The starting design was a 92-residue minibinder set against a lipocalin-like domain-containing protein. Nothing was tested at the bench: the structures and all changes in binding come from computation.

Target sequence: MTAPAGCQLIGRWRIIEADLWDRGYLNLGGPATITIGPDNNGEIAFGALQAGLDLSYGLSIVHFTWGGCDEMDDVTGDGHAELLDDGSIEITFAYHNGDEAILKAVRQTSSTAC

Starting binder: SMERYFRRRRHRVIKEPFELFKRFYGGRGGPPLFDLFRDENGRYRFPVINVPERPLSPEERREFEERLRELERQLNEIDEEEEEYERRRRRQ

The binder's first helix lay across the target's sheet, with H11 hydrogen-bonded to target D78 and H80, I14 against H80, and F18 on S56, I61 and H63. Alongside it, binder residues 34 to 36, in the first strand, made hydrogen bonds to the target loop at L59 and S60.

## Variant 1

With Y5E and R7Q, predicted affinity rose. Binder R7 had formed a salt bridge with target D19; the shorter, neutral glutamine hydrogen-bonded to T92 instead and still rested on I102. Position 5, also in the first helix, made no lasting contact as either residue. The new hydrogen bond may have helped, but the mutations were not separated. Both were kept in the parent sequence.

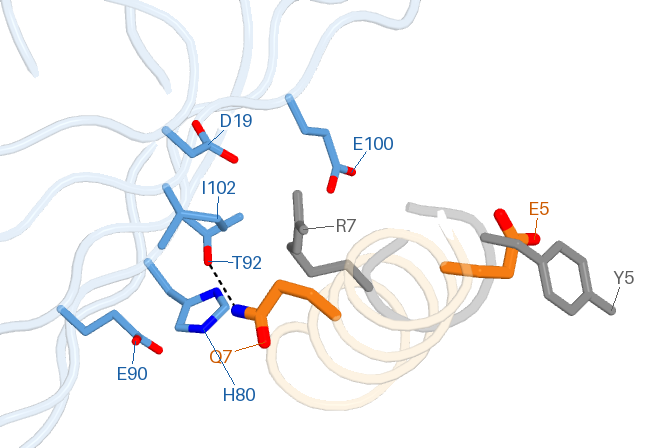
R7Q and Y5E with target D19, T92 and I102; old side chains are gray, new ones orange and target residues blue. Here and below, any dashes link polar atoms that lie close in one sampled model; the text goes by what most predictions agree on, which may be fewer bonds.

## Variant 2

P31N and P47R were also predicted to improve binding. In a binder loop, N31 grazed target P4 as well as A5, while R47, in the second strand, just reached L59. Elsewhere, binder R4 settled against target L20 and Y44 hydrogen-bonded to E82, though P32 left Y57. With such light direct contacts, the benefit may have been indirect. This became the parent sequence.

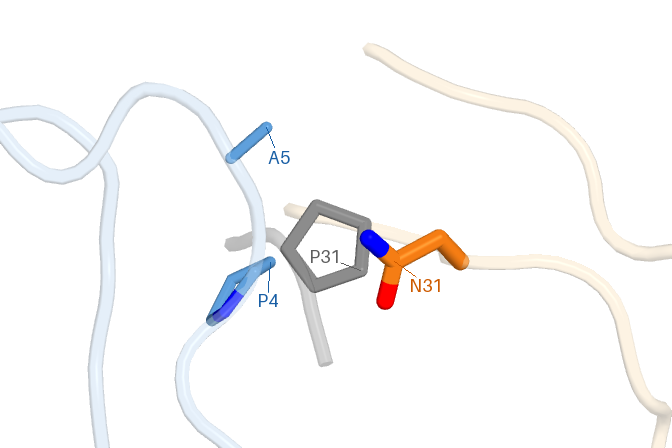
P31N near target P4 and A5, with the old binder laid onto the new pose.

## Variant 3

F18I with F34G sent computed binding sharply down, and the binder could no longer be placed reliably. Its F18 had spread over target S56, Y57, I61, V62 and H63, while F34 lay on G58 and paired its backbone with L59. Isoleucine lacks the broad ring, and glycine tends to loosen a strand, so either could have been responsible.

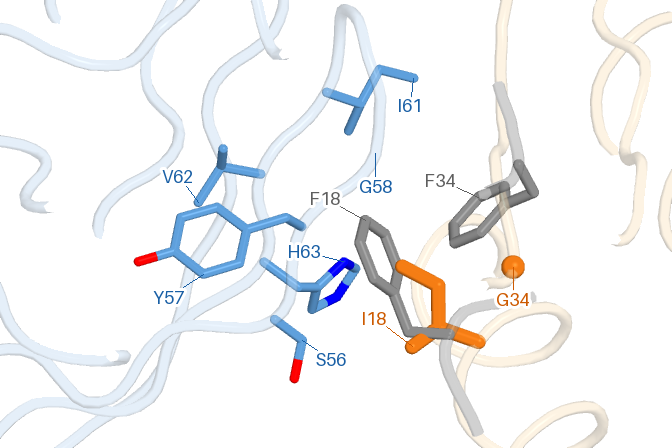
F18I and F34G with target S56 to G58 and I61 to H63.

## Variant 4

R8Y and F34Y were predicted to be very harmful, leaving no trustworthy pose. In the parent sequence, helix residue R8 leaned on target E100, a pairing of opposite charges that tyrosine cannot offer. F34Y added only a hydroxyl to the ring over target G58, but its effect cannot be told apart from that of R8Y.

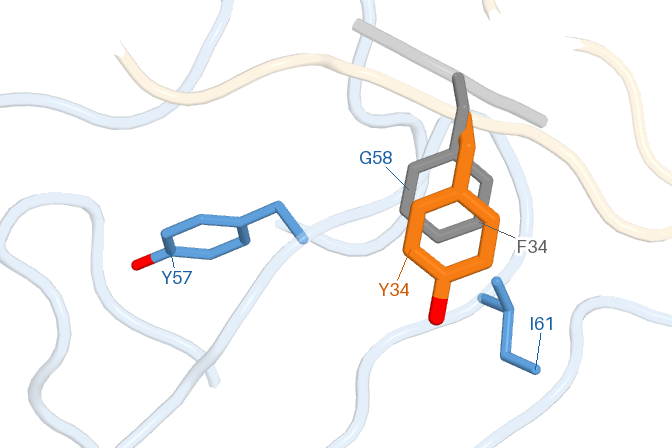
F34Y beside target Y57, G58 and I61.

## Variant 5

Predicted affinity fell with F21M and D35N. Binder D35 had hydrogen-bonded to both the side chain and backbone of target S60. Asparagine lost the backbone bond, perhaps because an amide accepts hydrogen bonds less well than a carboxylate. Binder F34 gained contact with target I61, and position 21, in the first helix, had no persistent contact before or after.

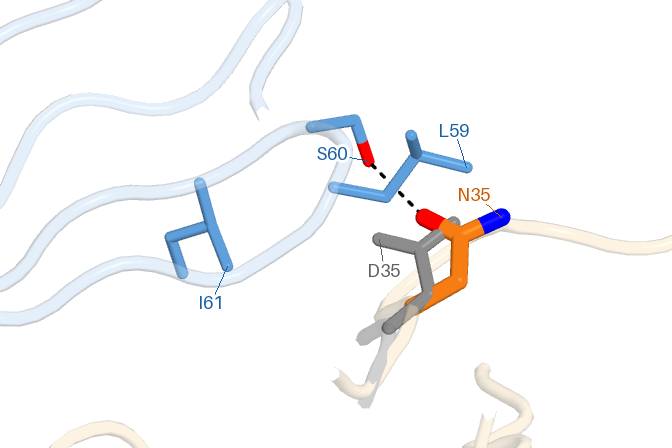
D35N with target L59, S60 and I61.

## Variant 6

R8H and I14H were predicted to impair binding severely. No dependable pose emerged, so only the old contacts offer clues: binder R8 against target E100, and I14 against H80. Histidine is shorter than arginine and mostly uncharged, and it is more polar than isoleucine, so it may have suited neither site.

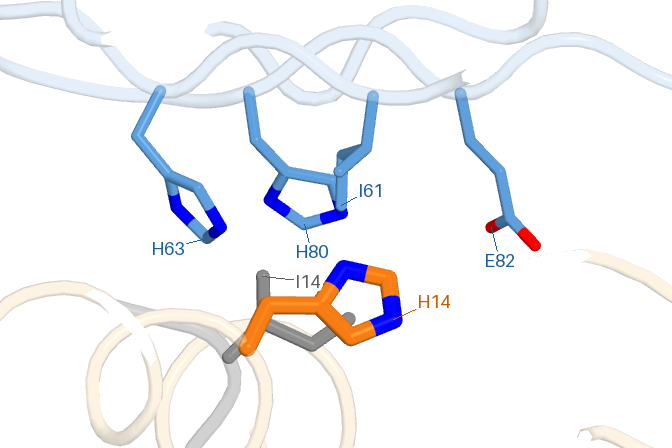
I14H among target I61, H63, H80 and E82.

## Variant 7

Computed binding dropped steeply for H11R with F34Q. Binder R11 formed salt bridges with target D78 and E100, but gave up histidine's hydrogen bond to H80 and its contact with G79. Q34 kept the backbone bond to target L59 without covering G58, and binder R4 left L20. The new charge pairs apparently did not make up for the lost fit.

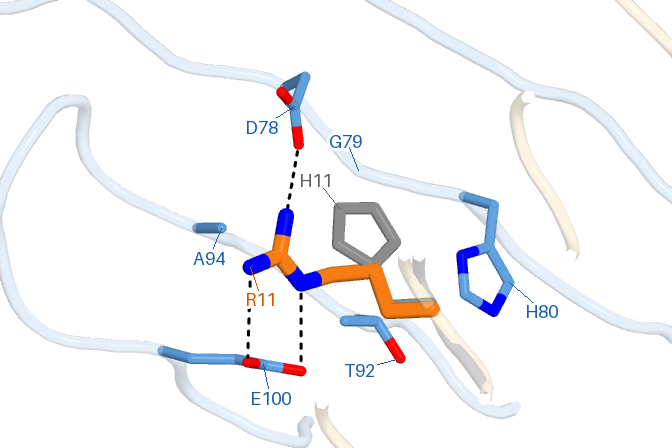
H11R with target D78, G79, H80, T92 and E100.

## Variant 8

F21W and L36F brought a large fall in predicted affinity. Binder F36, like leucine, touched target I61 and kept its backbone bond to S60, and W21 made no steady contact. Binder R38 gained a salt bridge with target E82, while D35 lost its bond to the S60 backbone. Extra bulk may have nudged the strand, though these contacts hardly explain so large a loss.

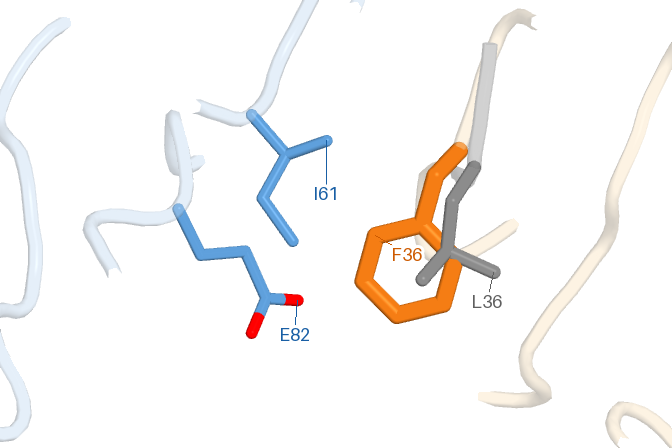
L36F with target I61 and E82.

## Variant 9

R8N and I49E were predicted to do serious harm, and the pose shifted. Binder N8 only brushed target E100, and E49, in the second strand, lost isoleucine's contact with L59, as might be expected of a charge facing a leucine. Binder F34 and D35 lost their bonds to the target backbone, and F18 left V62. New contacts from binder R38 to target E82 and Y44 to I61 evidently did not compensate.

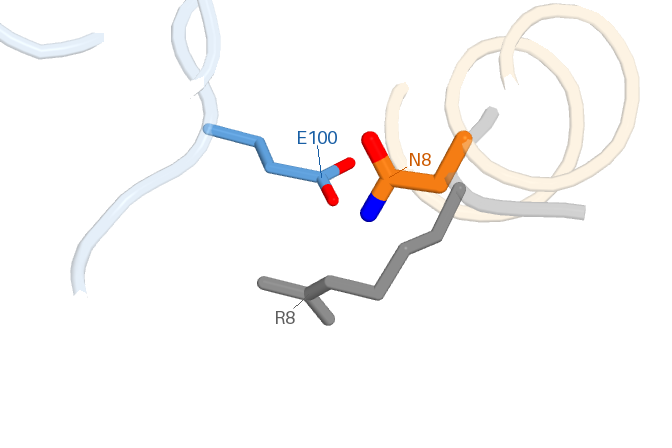
R8N beside target E100.

## Variant 10

With F21Y and D35E, computed binding went far down. Binder E35 still touched target L59 but no longer hydrogen-bonded to S60, and F18 lost V62. Y21 stayed clear of the target. Since glutamate preserves the charge, the result suggests that aspartate's length mattered too, although F21Y may have contributed.

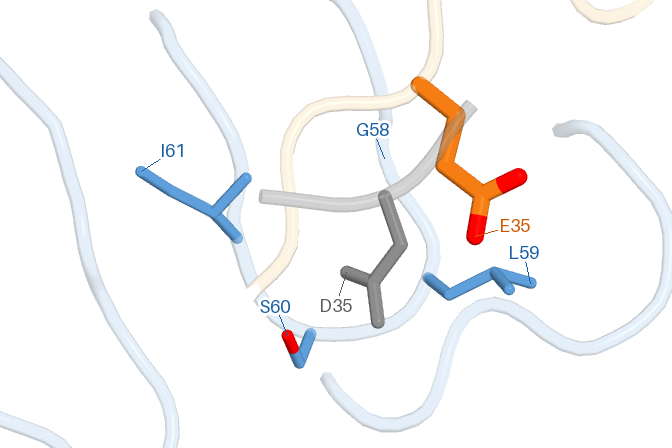
D35E with target G58 to I61.

## Variant 11

Predicted affinity fell heavily with F34M and Y44K. Binder M34 left target G58 and moved its backbone bond from L59 to Y57, while K44, in the second strand, lost tyrosine's hydrogen bond to E82 despite its complementary charge. Binder F18 also lost target Y57 and V62, and D35 the S60 backbone, suggesting a disturbance that spread across strand and helix.

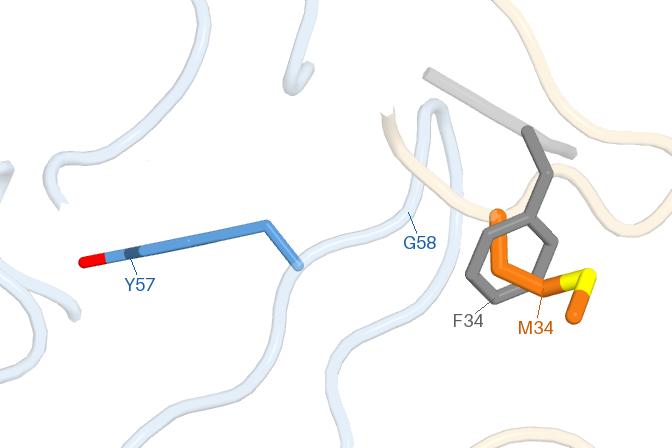
F34M beside target Y57 and G58.

## Variant 12

R4H, F18M and I49M together were predicted to impair binding greatly, and the placement became uncertain. Binder R4 had made a salt bridge with target D19, touched L20 and bonded to the E100 backbone, a span histidine would struggle to cover. The flexible methionines replaced the F18 ring and the branched I49 against target L59. No single cause can be picked out.

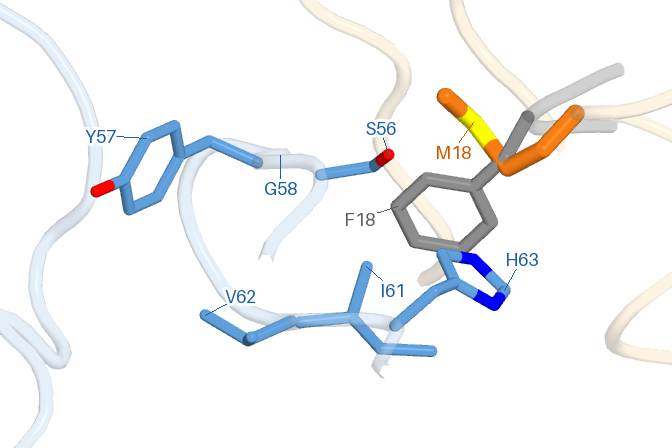
F18M with target S56 to G58 and I61 to H63.

## Variant 13

Combining F21Y with F34L lowered computed binding drastically and gave no convincing pose. Leucine kept binder position 34 hydrophobic but removed the flat ring over target G58. F21Y had still allowed a pose in variant 10, which casts suspicion on F34L without isolating it.

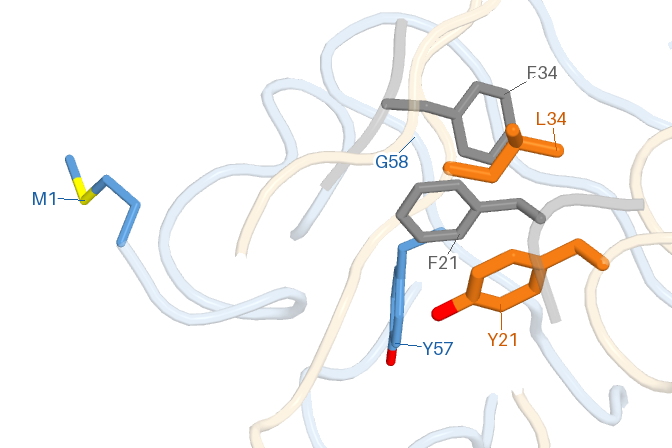
F34L and F21Y with target M1, Y57 and G58.

## Variant 14

K15Q and F18H were predicted to be strongly harmful, again without a reliable placement. Both binder helix residues had rested on target H63. Histidine kept a ring at position 18, but a smaller, more polar one, probably a poor match for target I61 and V62. Glutamine also removed a positive charge near target D78.

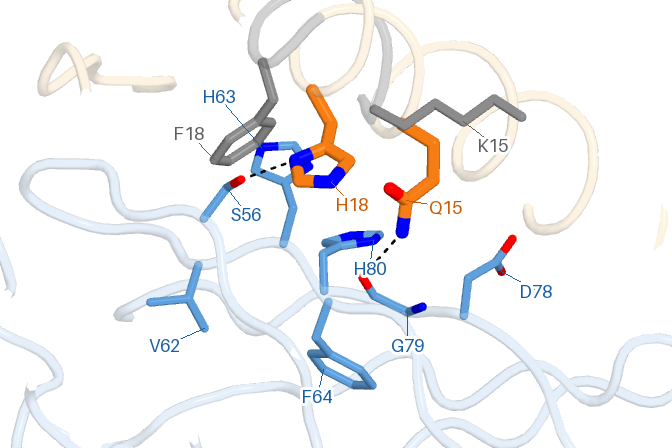
F18H and K15Q with target S56, V62, H63 and D78.

## Variant 15

For R4Y with D35Y, predicted affinity plunged and the binding mode was left undefined. The tyrosines removed the charges behind binder R4's salt bridge to target D19 and D35's hydrogen bonds to S60. A bulky ring seems unlikely to reproduce the short aspartate's fit against that loop.

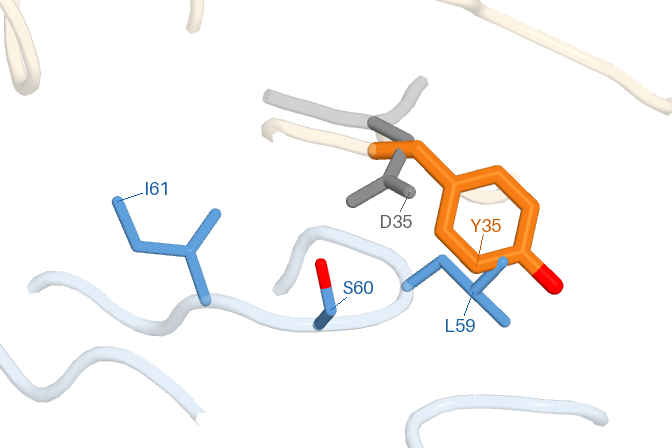
D35Y near target L59, S60 and I61, with the variant laid onto the earlier pose.

## Variant 16

L33V, F34Q and F37Y, all in the first strand, drove computed binding well down. Binder V33 traded target G58 and L59 for P4, and Q34 turned to Y57, losing the backbone pairing with L59. Y37 only skimmed target S60, as phenylalanine had. Although binder R38 gained a salt bridge with target E82, the strand seems to have lost its hold on the loop.

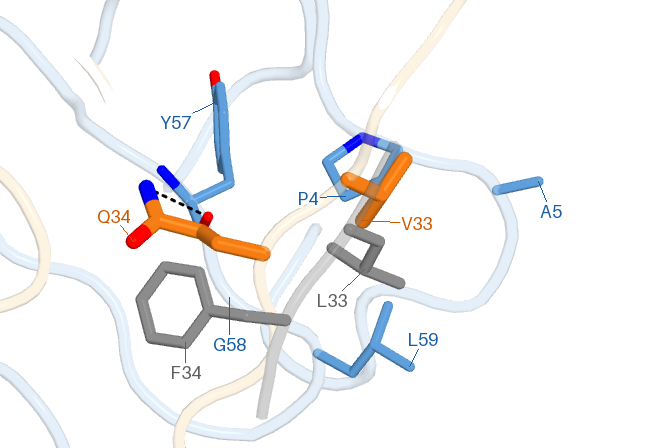
F34Q and L33V with target P4, Y57, G58 and L59.

## Variant 17

R12N, I49V and N50Q were predicted to be helpful, and all were kept. Binder V49, smaller but still branched and hydrophobic, stayed against target L59. Position 12 in the helix and position 50 in the second strand had no lasting contacts either way, and binder R4 lost target L20. The contacts do not explain the gain.

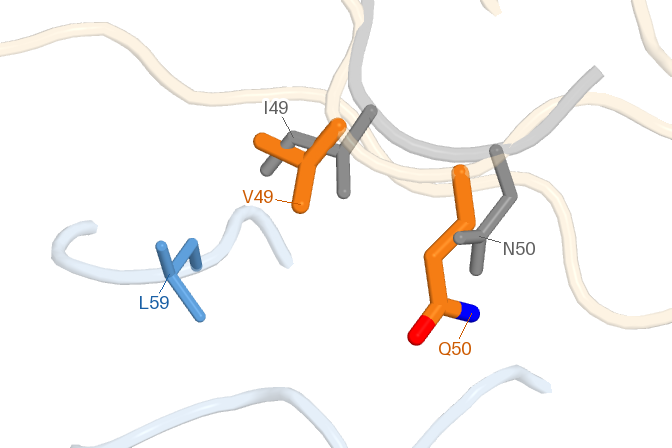
I49V and N50Q near target L59.

## What the target wants

Variant 17 was the best design, with a confidently modelled interface and predicted binding far above that of the start. It carried Y5E, R7Q, R12N, P31N, P47R, I49V and N50Q.

Final binder: SMEREFQRRRHNVIKEPFELFKRFYGGRGGNPLFDLFRDENGRYRFRVVQVPERPLSPEERREFEERLRELERQLNEIDEEEEEYERRRRRQ

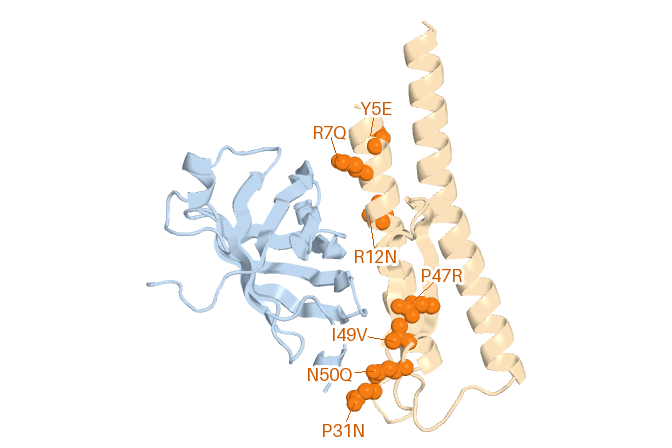
The final complex, with the target pale blue, the binder pale orange and side chains that differ from the start as orange spheres.

Because mutations always came in groups, preferences at single positions are inferences. On the binder's helix, the predictions favor histidine at 11 for target D78 and H80, a hydrophobic residue at 14 against H80, and phenylalanine at 18 over the patch around I61 and H63. Glutamine suits position 7 beside target I102, and long, positive side chains are best retained at 4, 8 and 15.

On the binder's strands, they favor leucines at 33 and 36, phenylalanine at 34 over target G58 with its backbone paired to L59, and aspartate at 35 for S60. Tyrosine at 44 can reach target E82, and 49 wants a branched hydrophobic residue against L59.

The predictions argue against replacing binder F18, F34 or D35, even conservatively, against putting a charge at 49, and against trading close fit for extra salt bridges. Even binder F21, with no steady target contact, is best left alone, since every variant that changed it had lower predicted affinity.